# Reading a nanobody interface on a DUF302 domain-containing protein

The target is a bacterial DUF302 domain-containing protein, with this sequence: MRYGRTITLDGPFEHVQRDVRQALADQGFGVLTEIDVQATLKAKLDQDIEPYLILGACNPPLAHRALGVDRSVGLLLPCNVVVRGDGDRVIVEVIDPDTMVTLTGLDAMAPVAEEAGRRLDAALGSLVGPRHGAREK

The binder is a nanobody, numbered here sequentially along its chain, and its starting sequence is: QVQLVESGGGLVQSGDSLRLSCTASGRTSGIKYRGWYRQAPGKRRELVADISTKGYILYADSVKGRFTISRDNTKDTVYLQMNSLKPEDTAVYYCNALDRSTFRQYWGKGTQVTVSS

Backbone model:
């Protein structure tokens, strides 16, 4: 997937989504917005889907720098993180921050996008390992 | 699959310098980031510095201007030059590599840095 990164984790959904929030926090990202897509689709359409959370993750210093480059970049913020069930596994996906560079066309956005990408990759990397049951290769 | 070996730690006085080295071996082709974390007693492990394959560098605010990360790709080695050391820098320093294709992280065994006043 060219606009994001995906990992698959073993474990109960509720444990994994809490670990995702902590991994983001360890990298300076707080969850500012949250959409429970499963609950929303059930309530509005009476449709049953897997657990599906969209988390709006924000690192305030990075957001401040991004807005300093282009005030309109708020259309692309915060960084979305998807946590969704897949049977007895959980899929975690993160927006590729390079989309801020490609969609704005502004090279000045690249340092912010690179730092965001590094921190989000580290958050995903902290989840892939023995403590979360992720497969080792 | 990837092994990381640190060297260069030790006991020094406040204001001194140290240089840490981390050499990687094994299958390093997927590694996107190389860097250093540290853990002081009773604290969580924190990022100190890292460098991407494209040369982008990230420093913790607490070390900016005092520490410099660099790499020698011909030796698969990453260095951390630590200048103007403070007692607050006392920690075990771990080198780290992150494979972006698998998101696996690799860690060294750690090297102790102790800065006395």
């Amino acid at each position: 997937m060219r606009y994001g990164r995906t990992i698959t984790l073993d474990g109960p959904f509720e444990h994994v989504q809490r670990d995702v929030r902590q991994a983001l926090a360890d990298q300076g990202f707080g969850v500012l917005t949250e959409i429970d897509v499963q609950a929303t689709l059930k309530a509005k359409l009476d449709q049953d889907i897997e657990p599906y959370l969209i988390l709006g993750a924000c690192n305030p210093p990075l957001a401040h720098r991004a807005l300093g480059v282009d005030r309109s970049v708020g259309l692309l913020l915060p960084c979305n993180v998807v946590v969704r069930g897949d049977g007895d596994r959980v899929i975690v996906e993160v927006i590729d921050p390079d989309t801020m560079v490609t969609l704005t066309g502004l090279d000045a956005m690249a340092p912010v996008a690179e730092e965001a990408g590094r921190r989000l990759d580290a958050a995903l990397g902290s989840l892939v390992g023995p403590r979360h049951g992720a497969r080792e290769k | 699959q990837v092994q990381l070996v640190e060297s260069g730690g030790g006991l020094v006085q406040s204001g001194d310098s140290l240089r840490l080295s981390c050499t990687a071996s094994g299958r390093t082709s997927g590694i996107k980031y190389r860097g250093w974390y540290r853990q002081a007693p009773g604290k969580r492990r924190e990022l100190v510095a890292d460098i991407s394959t494209k040369g982008y560098i990230l420093y913790a605010d607490s070390v900016k201007g005092r520490f410099t990360i660099s790499r020698d790709n011909t030796k698969d080695t990453v260095y951390l030059q630590m200048n103007s050391l403070k007692p607050e820098d006392t920690a075990v320093y771990y080198c780290n590599a992150l494979d972006r294709s698998t998101f696996r992280q690799y860690w060294g065994k750690g090297t102790q840095v102790t800065v006395s006043s």

Every structure and binding effect below is computed; nothing has been measured.

## Variant 1: Tyr33 and Tyr56

Two edits are made to the starting design: tyrosine 33 to lysine, in CDR1, and tyrosine 56 to valine, in CDR2. Tyr33 packs against the target's Arg118 and Asp121 and hydrogen-bonds to Asp121. Tyr56 lies against the target's Glu114. Give a verdict on the pair: tighter, looser, or same predicted binding?

Result: Much looser, by prediction. The model finds no reliable placement for the variant, so no new contacts can be read. Both edits remove an aromatic ring, and the lysine probably also sets a positive charge near Arg118. The pair cannot show which edit costs more.

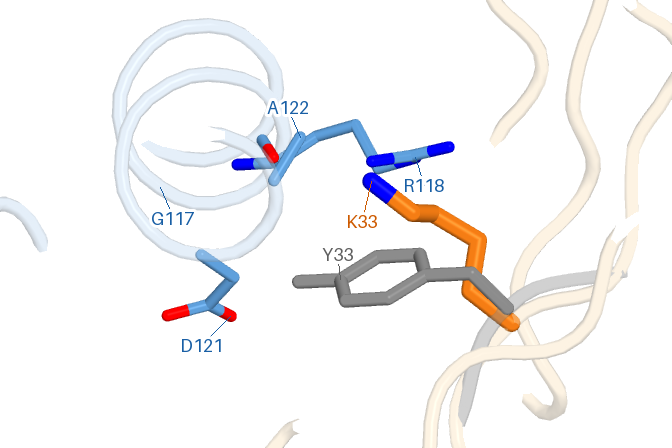
Tyrosine 33 (gray) to lysine (orange), laid onto the earlier design's pose, with target residues Arg118 and Asp121 among those in blue. In every panel, a dashed line is a polar contact in that particular model; the text counts only contacts that most of the models share.

## Variant 2: Asp50 and Leu58

Both edits fall in CDR2: aspartate 50 to arginine and leucine 58 to phenylalanine. Asp50 forms a salt bridge with the target's Arg118, and Leu58 packs against its Glu115 and Arg119. Can you tell whether predicted binding gets worse or better?

Result: Much worse, most likely. Again the computed pose is too uncertain to give new contacts. Arginine at 50 would face Arg118 with like charge, a likely source of trouble, but the effect of phenylalanine 58 is not separated from it.

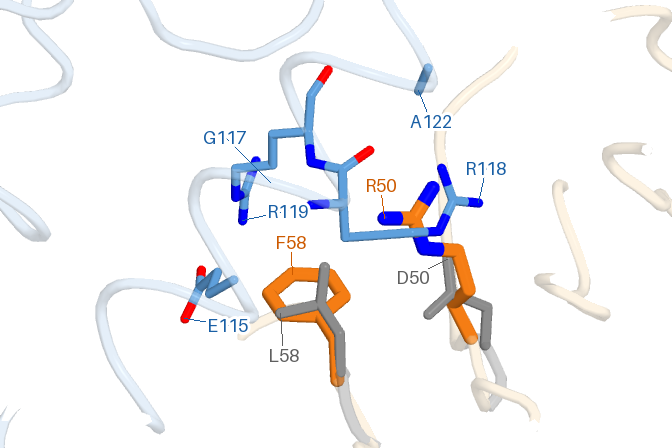
Aspartate 50 to arginine and leucine 58 to phenylalanine, laid onto the earlier design's pose, near target residues Glu115, Arg118 and Arg119.

## Variant 3: Leu58 and Arg104

Leucine 58 to asparagine, in CDR2, is joined by arginine 104 to tyrosine, in CDR3. Leu58 packs on the target's Glu115 and Arg119; Arg104 has a salt bridge with the target's Glu136. Which direction does predicted binding move?

Result: Sharply downward, in the model's estimate, with no dependable pose to examine. Asparagine is more polar than leucine and tyrosine lacks arginine's charge, so either edit may contribute. The trial does not divide the blame.

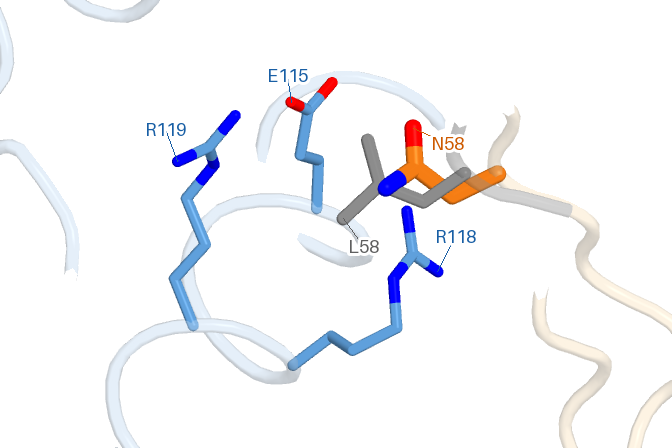
Leucine 58 to asparagine, beside target residues Glu115, Arg118 and Arg119.

## Variant 4: Arg100

One edit in CDR3 takes arginine 100 to lysine. Arg100 packs on the target's Asp121 and pairs with it in a salt bridge, though it also sits near the like-charged Arg5. Describe the change in predicted affinity.

Result: Predicted affinity falls, plainly but not drastically. The new side chain's contacts cannot be resolved. Since lysine keeps the positive charge, charge alone does not seem to account for arginine's value here; its larger side chain may matter.

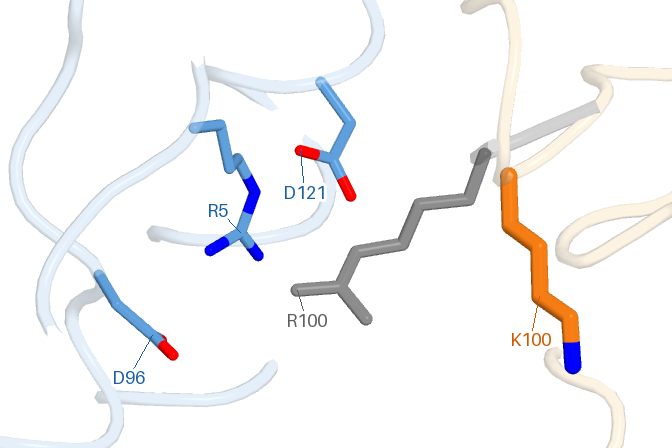
Arginine 100 to lysine, with target residues Arg5, Asp96 and Asp121.

## Variant 5: Tyr33

Tyrosine 33 to lysine returns, this time alone. The best design so far is still the starting one, so Tyr33 still packs on the target's Arg118 and Asp121 and hydrogen-bonds to Asp121. Describe how this variant is predicted to bind compared with that design.

Result: It is expected to bind far more weakly. No clear pose emerges, but this time the loss belongs to the one edit. Lysine lacks the ring and brings positive charge close to Arg118, which probably outweighs any attraction to Asp121.

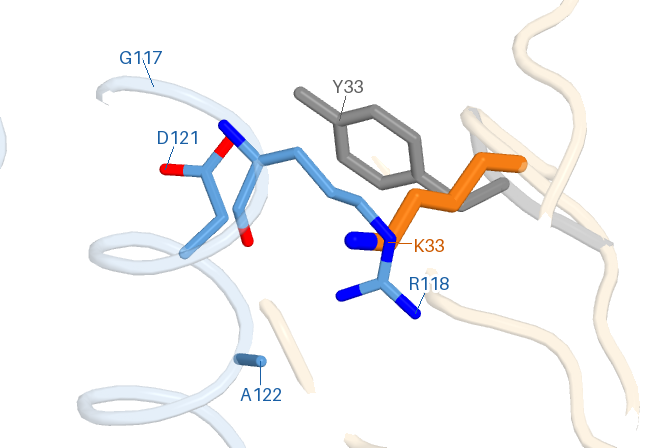
Tyrosine 33 to lysine as a single edit, laid onto the earlier design's pose, near target residues Arg118 and Asp121.

## Variant 6: Leu98

In CDR3, leucine 98 becomes proline. Leu98 makes only light contact with the target's Asp121, Ala122 and Gly125. Give a verdict on leucine 98 to proline: tighter, looser, or same predicted binding?

Result: Much looser, according to the model, which cannot settle on a pose. Such slight contacts do not explain so large a loss. Proline's stiffness may disturb the loop, but that is an inference.

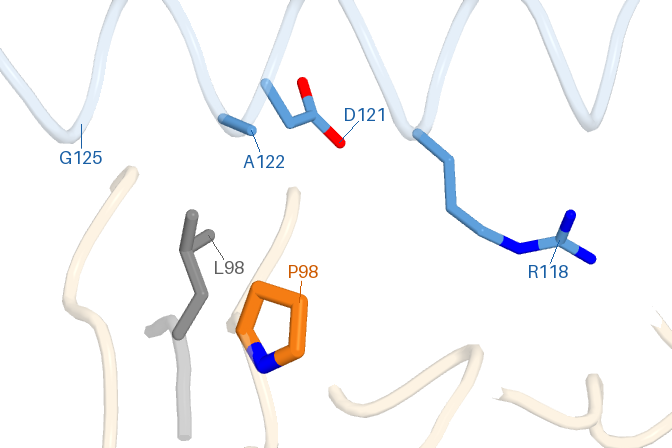
Leucine 98 to proline, near target residues Arg118, Asp121, Ala122 and Gly125.

## Variant 7: Lys54 and Leu98

Lysine 54 to arginine, in CDR2, comes with leucine 98 to lysine, in CDR3. Lys54 has no steady contact with the target, while Leu98 lightly touches Asp121, Ala122 and Gly125. Is predicted binding likely to get worse or better?

Result: Much worse, most likely, and without a pose firm enough to interpret. The edit at 54 preserves charge, whereas the one at 98 swaps a greasy side chain for a charged one. That makes 98 the likelier cause, though the pair does not prove it.

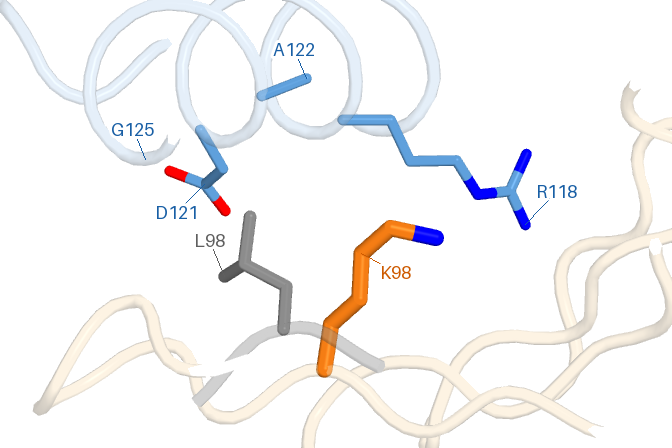
Leucine 98 to lysine, with target residues Arg118, Asp121, Ala122 and Gly125.

## Variant 8: Asp50

Aspartate 50 to glutamate is a single CDR2 edit. Asp50 packs on the target's Arg118 and holds it in a salt bridge. Which direction does predicted binding move?

Result: Steeply downward, by prediction, and the new contacts stay unresolved. Glutamate has the same charge but is longer, so the site probably depends on size as well as charge.

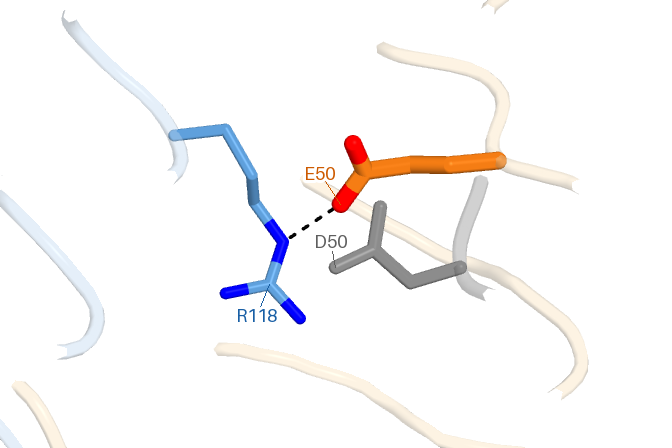
Aspartate 50 to glutamate, facing the target's Arg118.

## Variant 9: Phe103

Phenylalanine 103 to methionine alters CDR3. Phe103 packs among the target's Arg5, Ile7, Asp121, Leu124 and Val128. Describe the change in predicted affinity.

Result: Predicted affinity falls, by a plain margin, and no trustworthy pose is available. Methionine is also nonpolar, so the missing aromatic ring is a reasonable suspect.

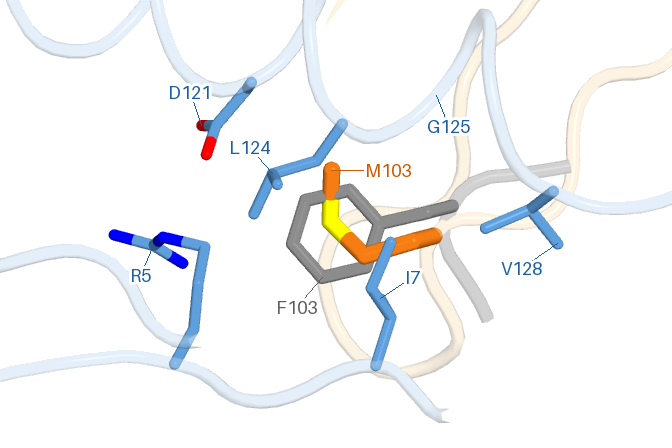
Phenylalanine 103 to methionine, among target residues Arg5, Ile7, Asp121, Leu124 and Val128.

## Variant 10: Lys32 and Phe103

Lysine 32 to arginine, in CDR1, is paired with phenylalanine 103 to tyrosine, in CDR3. Lys32 has no steady target contact; Phe103 packs on the target's Arg5, Ile7, Asp121, Leu124 and Val128. How is this variant predicted to bind compared with the best design so far?

Result: It is predicted to bind more tightly, a plain gain, and both edits are carried forward. Arg32 now forms a salt bridge with the target's Glu114. Tyr103 keeps most of the packing, adds Gly125 and gains a hydrogen bond to Asp121. Tyrosine's ring plus a polar group seems to suit this mixed surface, but the two edits share the credit.

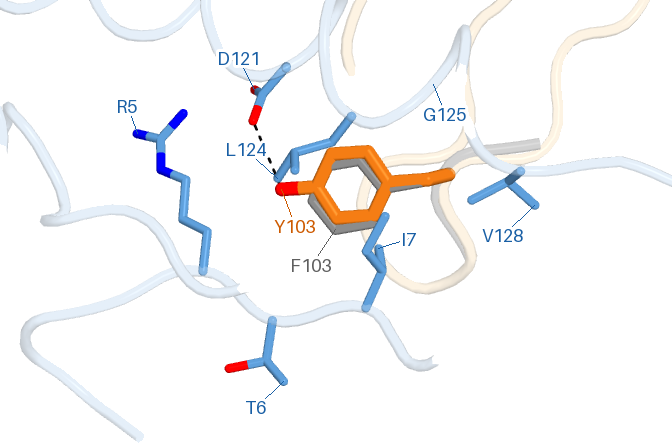
Phenylalanine 103 to tyrosine, with target residues Ile7, Asp121, Leu124, Gly125 and Val128 among those shown.

## Variant 11: Gln105

Working from the design with Arg32 and Tyr103, glutamine 105 to asparagine edits CDR3. In that design, Gln105 only grazes the target's Gly125 and Ser126. Tighter, looser, or same predicted binding?

Result: Much tighter, by prediction, and Asn105 is carried forward. Its side chain hydrogen-bonds to the backbone of the target's Gly125. The shorter side chain may fit better, but the starting model shows glutamine making the same bond, so the contacts do not fully explain the size of the gain.

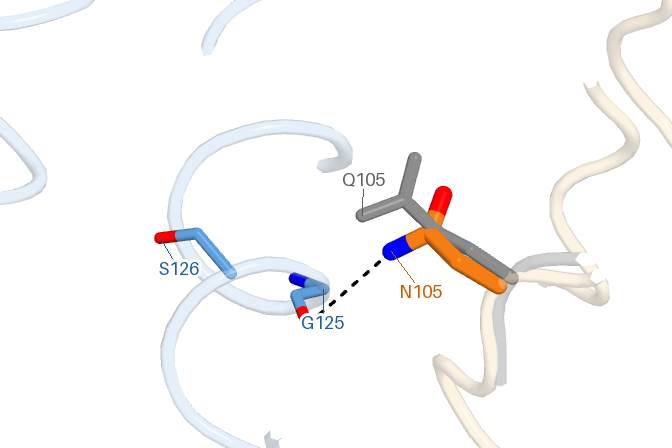
Glutamine 105 to asparagine, beside target residues Gly125 and Ser126.

## Variant 12: Tyr33 and Tyr103

Tyrosine 33 to histidine, in CDR1, joins tyrosine 103 to valine, in CDR3. Tyr33 packs on the target's Arg118 and Asp121; Tyr103 packs on Ile7, Asp121, Leu124 and Gly125. Both hydrogen-bond to Asp121. Does predicted binding get worse or better?

Result: Much worse, most likely, with no pose clear enough to show replacement contacts. Valine is smaller and has neither ring nor polar group, a probable handicap. Histidine's share remains unknown.

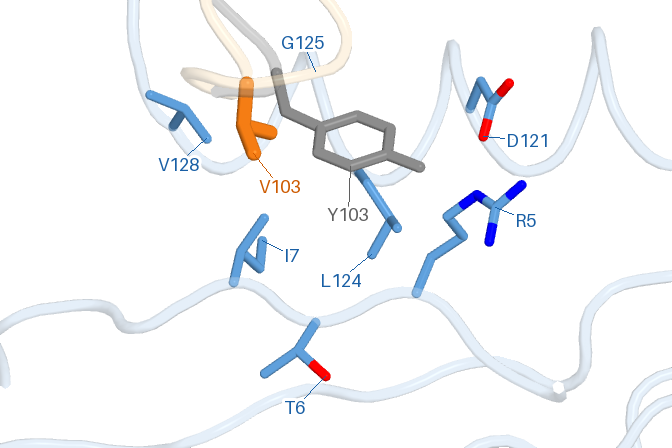
Tyrosine 103 to valine, laid onto the earlier design's pose, near target residues Ile7, Asp121, Leu124 and Gly125.

## Variant 13: Tyr56

Tyrosine 56 to glutamate is a lone CDR2 edit. Tyr56 packs on the target's Glu114. Which direction does predicted binding move?

Result: Far downward, the model suggests, and it offers no secure pose. Glutamate would bring negative charge up to the negative Glu114, so repulsion is a likely reason.

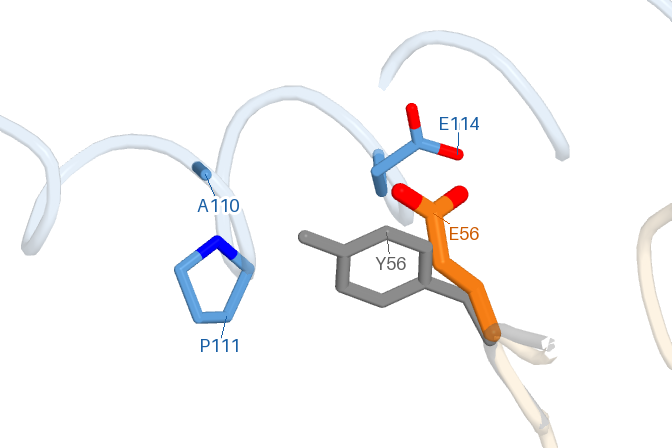
Tyrosine 56 to glutamate, laid onto the earlier design's pose, with target residues Ala110, Pro111 and Glu114.

## Variant 14: Tyr33 and Leu98

Tyrosine 33 to phenylalanine, in CDR1, accompanies leucine 98 to phenylalanine, in CDR3. Tyr33 packs on the target's Arg118 and Asp121 and hydrogen-bonds to Asp121, on which Leu98 also packs. Describe the change in predicted affinity.

Result: Predicted affinity falls heavily, and the new contacts cannot be read. Phenylalanine 33 keeps the ring but lacks the hydroxyl, while phenylalanine 98 is bulkier than leucine. Either could hurt, and the trial does not separate them.

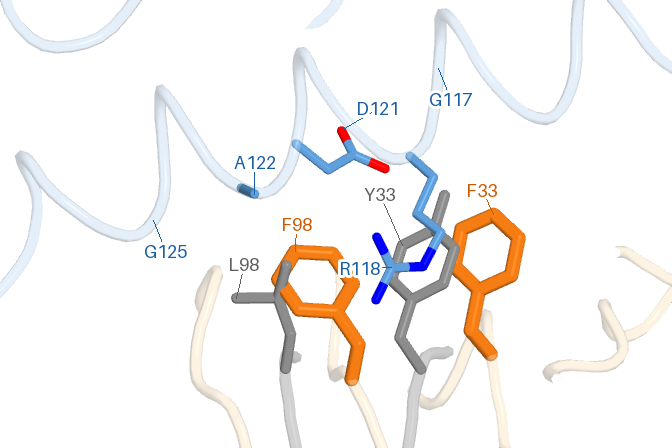
Tyrosine 33 and leucine 98, both to phenylalanine, near target residues Arg118, Asp121, Ala122 and Gly125.

## Variant 15: Tyr103

Tyrosine 103 to lysine changes CDR3 alone. Tyr103 packs on the target's Ile7, Asp121, Leu124 and Gly125 and hydrogen-bonds to Asp121. How is this variant predicted to bind compared with the best design so far?

Result: It is predicted to bind far more weakly, again without a usable pose. Lysine could attract Asp121, but it gives up the aromatic ring beside Ile7 and Leu124, which probably costs more.

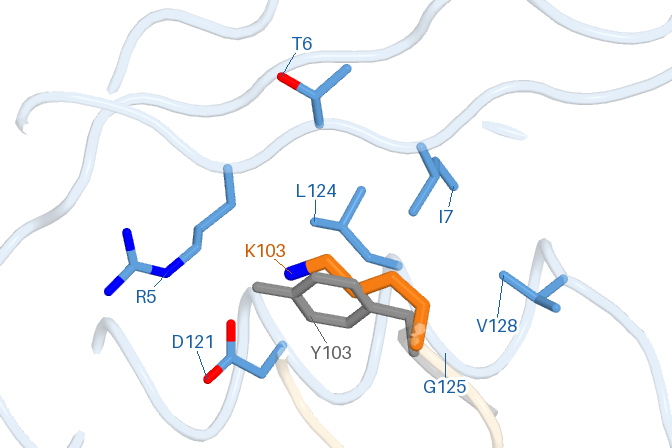
Tyrosine 103 to lysine, laid onto the earlier design's pose, among target residues Ile7, Asp121, Leu124 and Gly125.

## Variant 16: Asp50 and Arg104

Aspartate 50 to glutamine, in CDR2, is combined with arginine 104 to histidine, in CDR3. Asp50 packs on and salt-bridges the target's Arg118; Arg104 has no steady target contact in the best design so far. Tighter, looser, or same predicted binding?

Result: Much looser, by prediction. Here the pose is readable: Gln50 still packs on Arg118 and hydrogen-bonds to it, and His104 just reaches Val128. Elsewhere, the binder's Tyr37 loses its hydrogen bond to Arg118 and Leu58 its packing on Glu115. Losing the charge at 50 is a likely factor, though the edits came together.

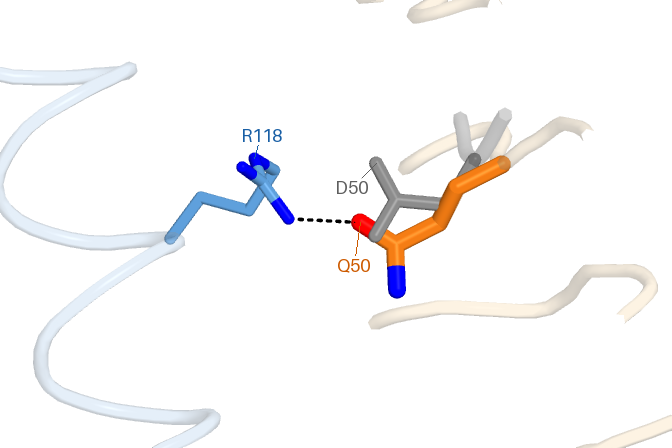
Aspartate 50 to glutamine, facing the target's Arg118.

## Variant 17: Tyr33

Tyrosine 33 to leucine is a single CDR1 edit. Tyr33 packs on the target's Arg118 and Asp121, with a hydrogen bond to Asp121. Does predicted binding get worse or better?

Result: Much worse, most likely, and no firm pose appears. Leucine is nonpolar and has no ring, so it cannot replace the hydrogen bond, which probably matters beside two charged residues.

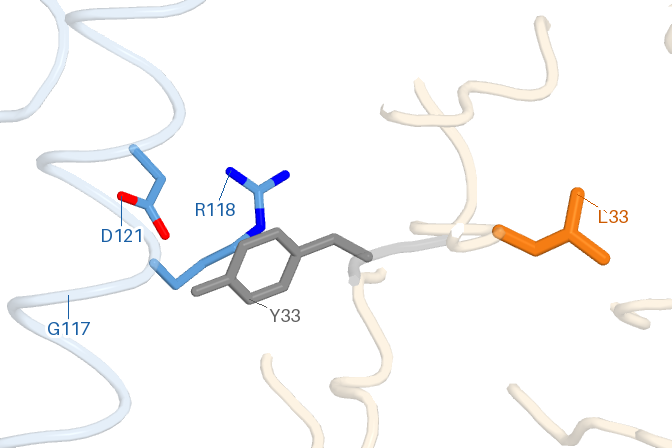
Tyrosine 33 to leucine, laid onto the earlier design's pose, with target residues Gly117, Arg118 and Asp121.

## Variant 18: Tyr56 and Leu98

Tyrosine 56 to asparagine, in CDR2, is paired with leucine 98 to lysine, in CDR3. Tyr56 packs on the target's Glu114, and Leu98 on its Asp121. Which direction does predicted binding move?

Result: Strongly downward, by prediction, with the pose left unresolved. Asparagine lacks the ring, and lysine trades a nonpolar side chain for a charged one. Both are plausible causes, and neither is isolated.

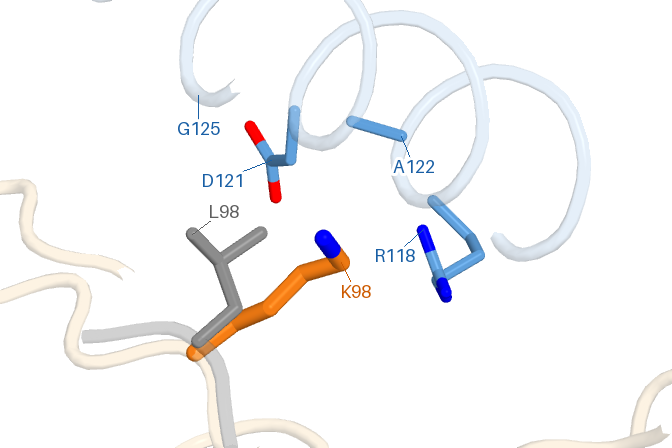
Leucine 98 to lysine, laid onto the earlier design's pose, near target residues Arg118, Asp121, Ala122 and Gly125.

## The best design overall

The best design is variant 11, which carries arginine 32, tyrosine 103 and asparagine 105. It is predicted to bind far more tightly than the starting design, although its modelled interface earns only moderate confidence. Its sequence is: QVQLVESGGGLVQSGDSLRLSCTASGRTSGIRYRGWYRQAPGKRRELVADISTKGYILYADSVKGRFTISRDNTKDTVYLQMNSLKPEDTAVYYCNALDRSTYRNYWGKGTQVTVSS

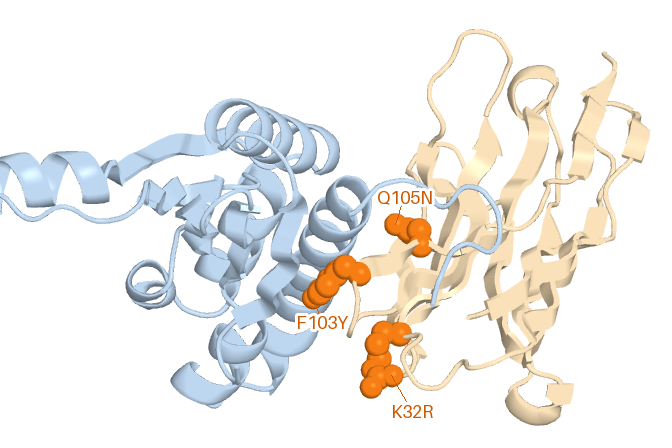
The whole final complex, with the target in pale blue, the binder in pale orange and the side chains that differ from the start as orange spheres.

## What this target wants from a binder

The predictions favor a nanobody that answers the target's charged helices with well-matched partners. At 33, keep tyrosine: lysine and leucine each fail alone in the model, and histidine and phenylalanine do no better in pairs. At 50, aspartate suits Arg118; even glutamate is predicted to be much weaker. At 56, tyrosine is favored against Glu114, and an acid is best avoided.

In CDR3, position 103 favors an aromatic side chain beside Ile7 and Leu124. Tyrosine looks best, though its gain arrived together with arginine 32, whose salt bridge to Glu114 is absent from the final model. Asparagine at 105 has the clearest support of the accepted edits, since it was tried alone. Arginine is preferred to lysine at 100, and leucine at 98 should stay, with proline the one replacement tested by itself.

Leucine 58 also appears worth keeping, but it was only changed alongside other residues, as was Arg104, so advice there is tentative. Above all, the predictions warn against placing positive charge at 33 or 103, and against assuming that a matching charge is enough.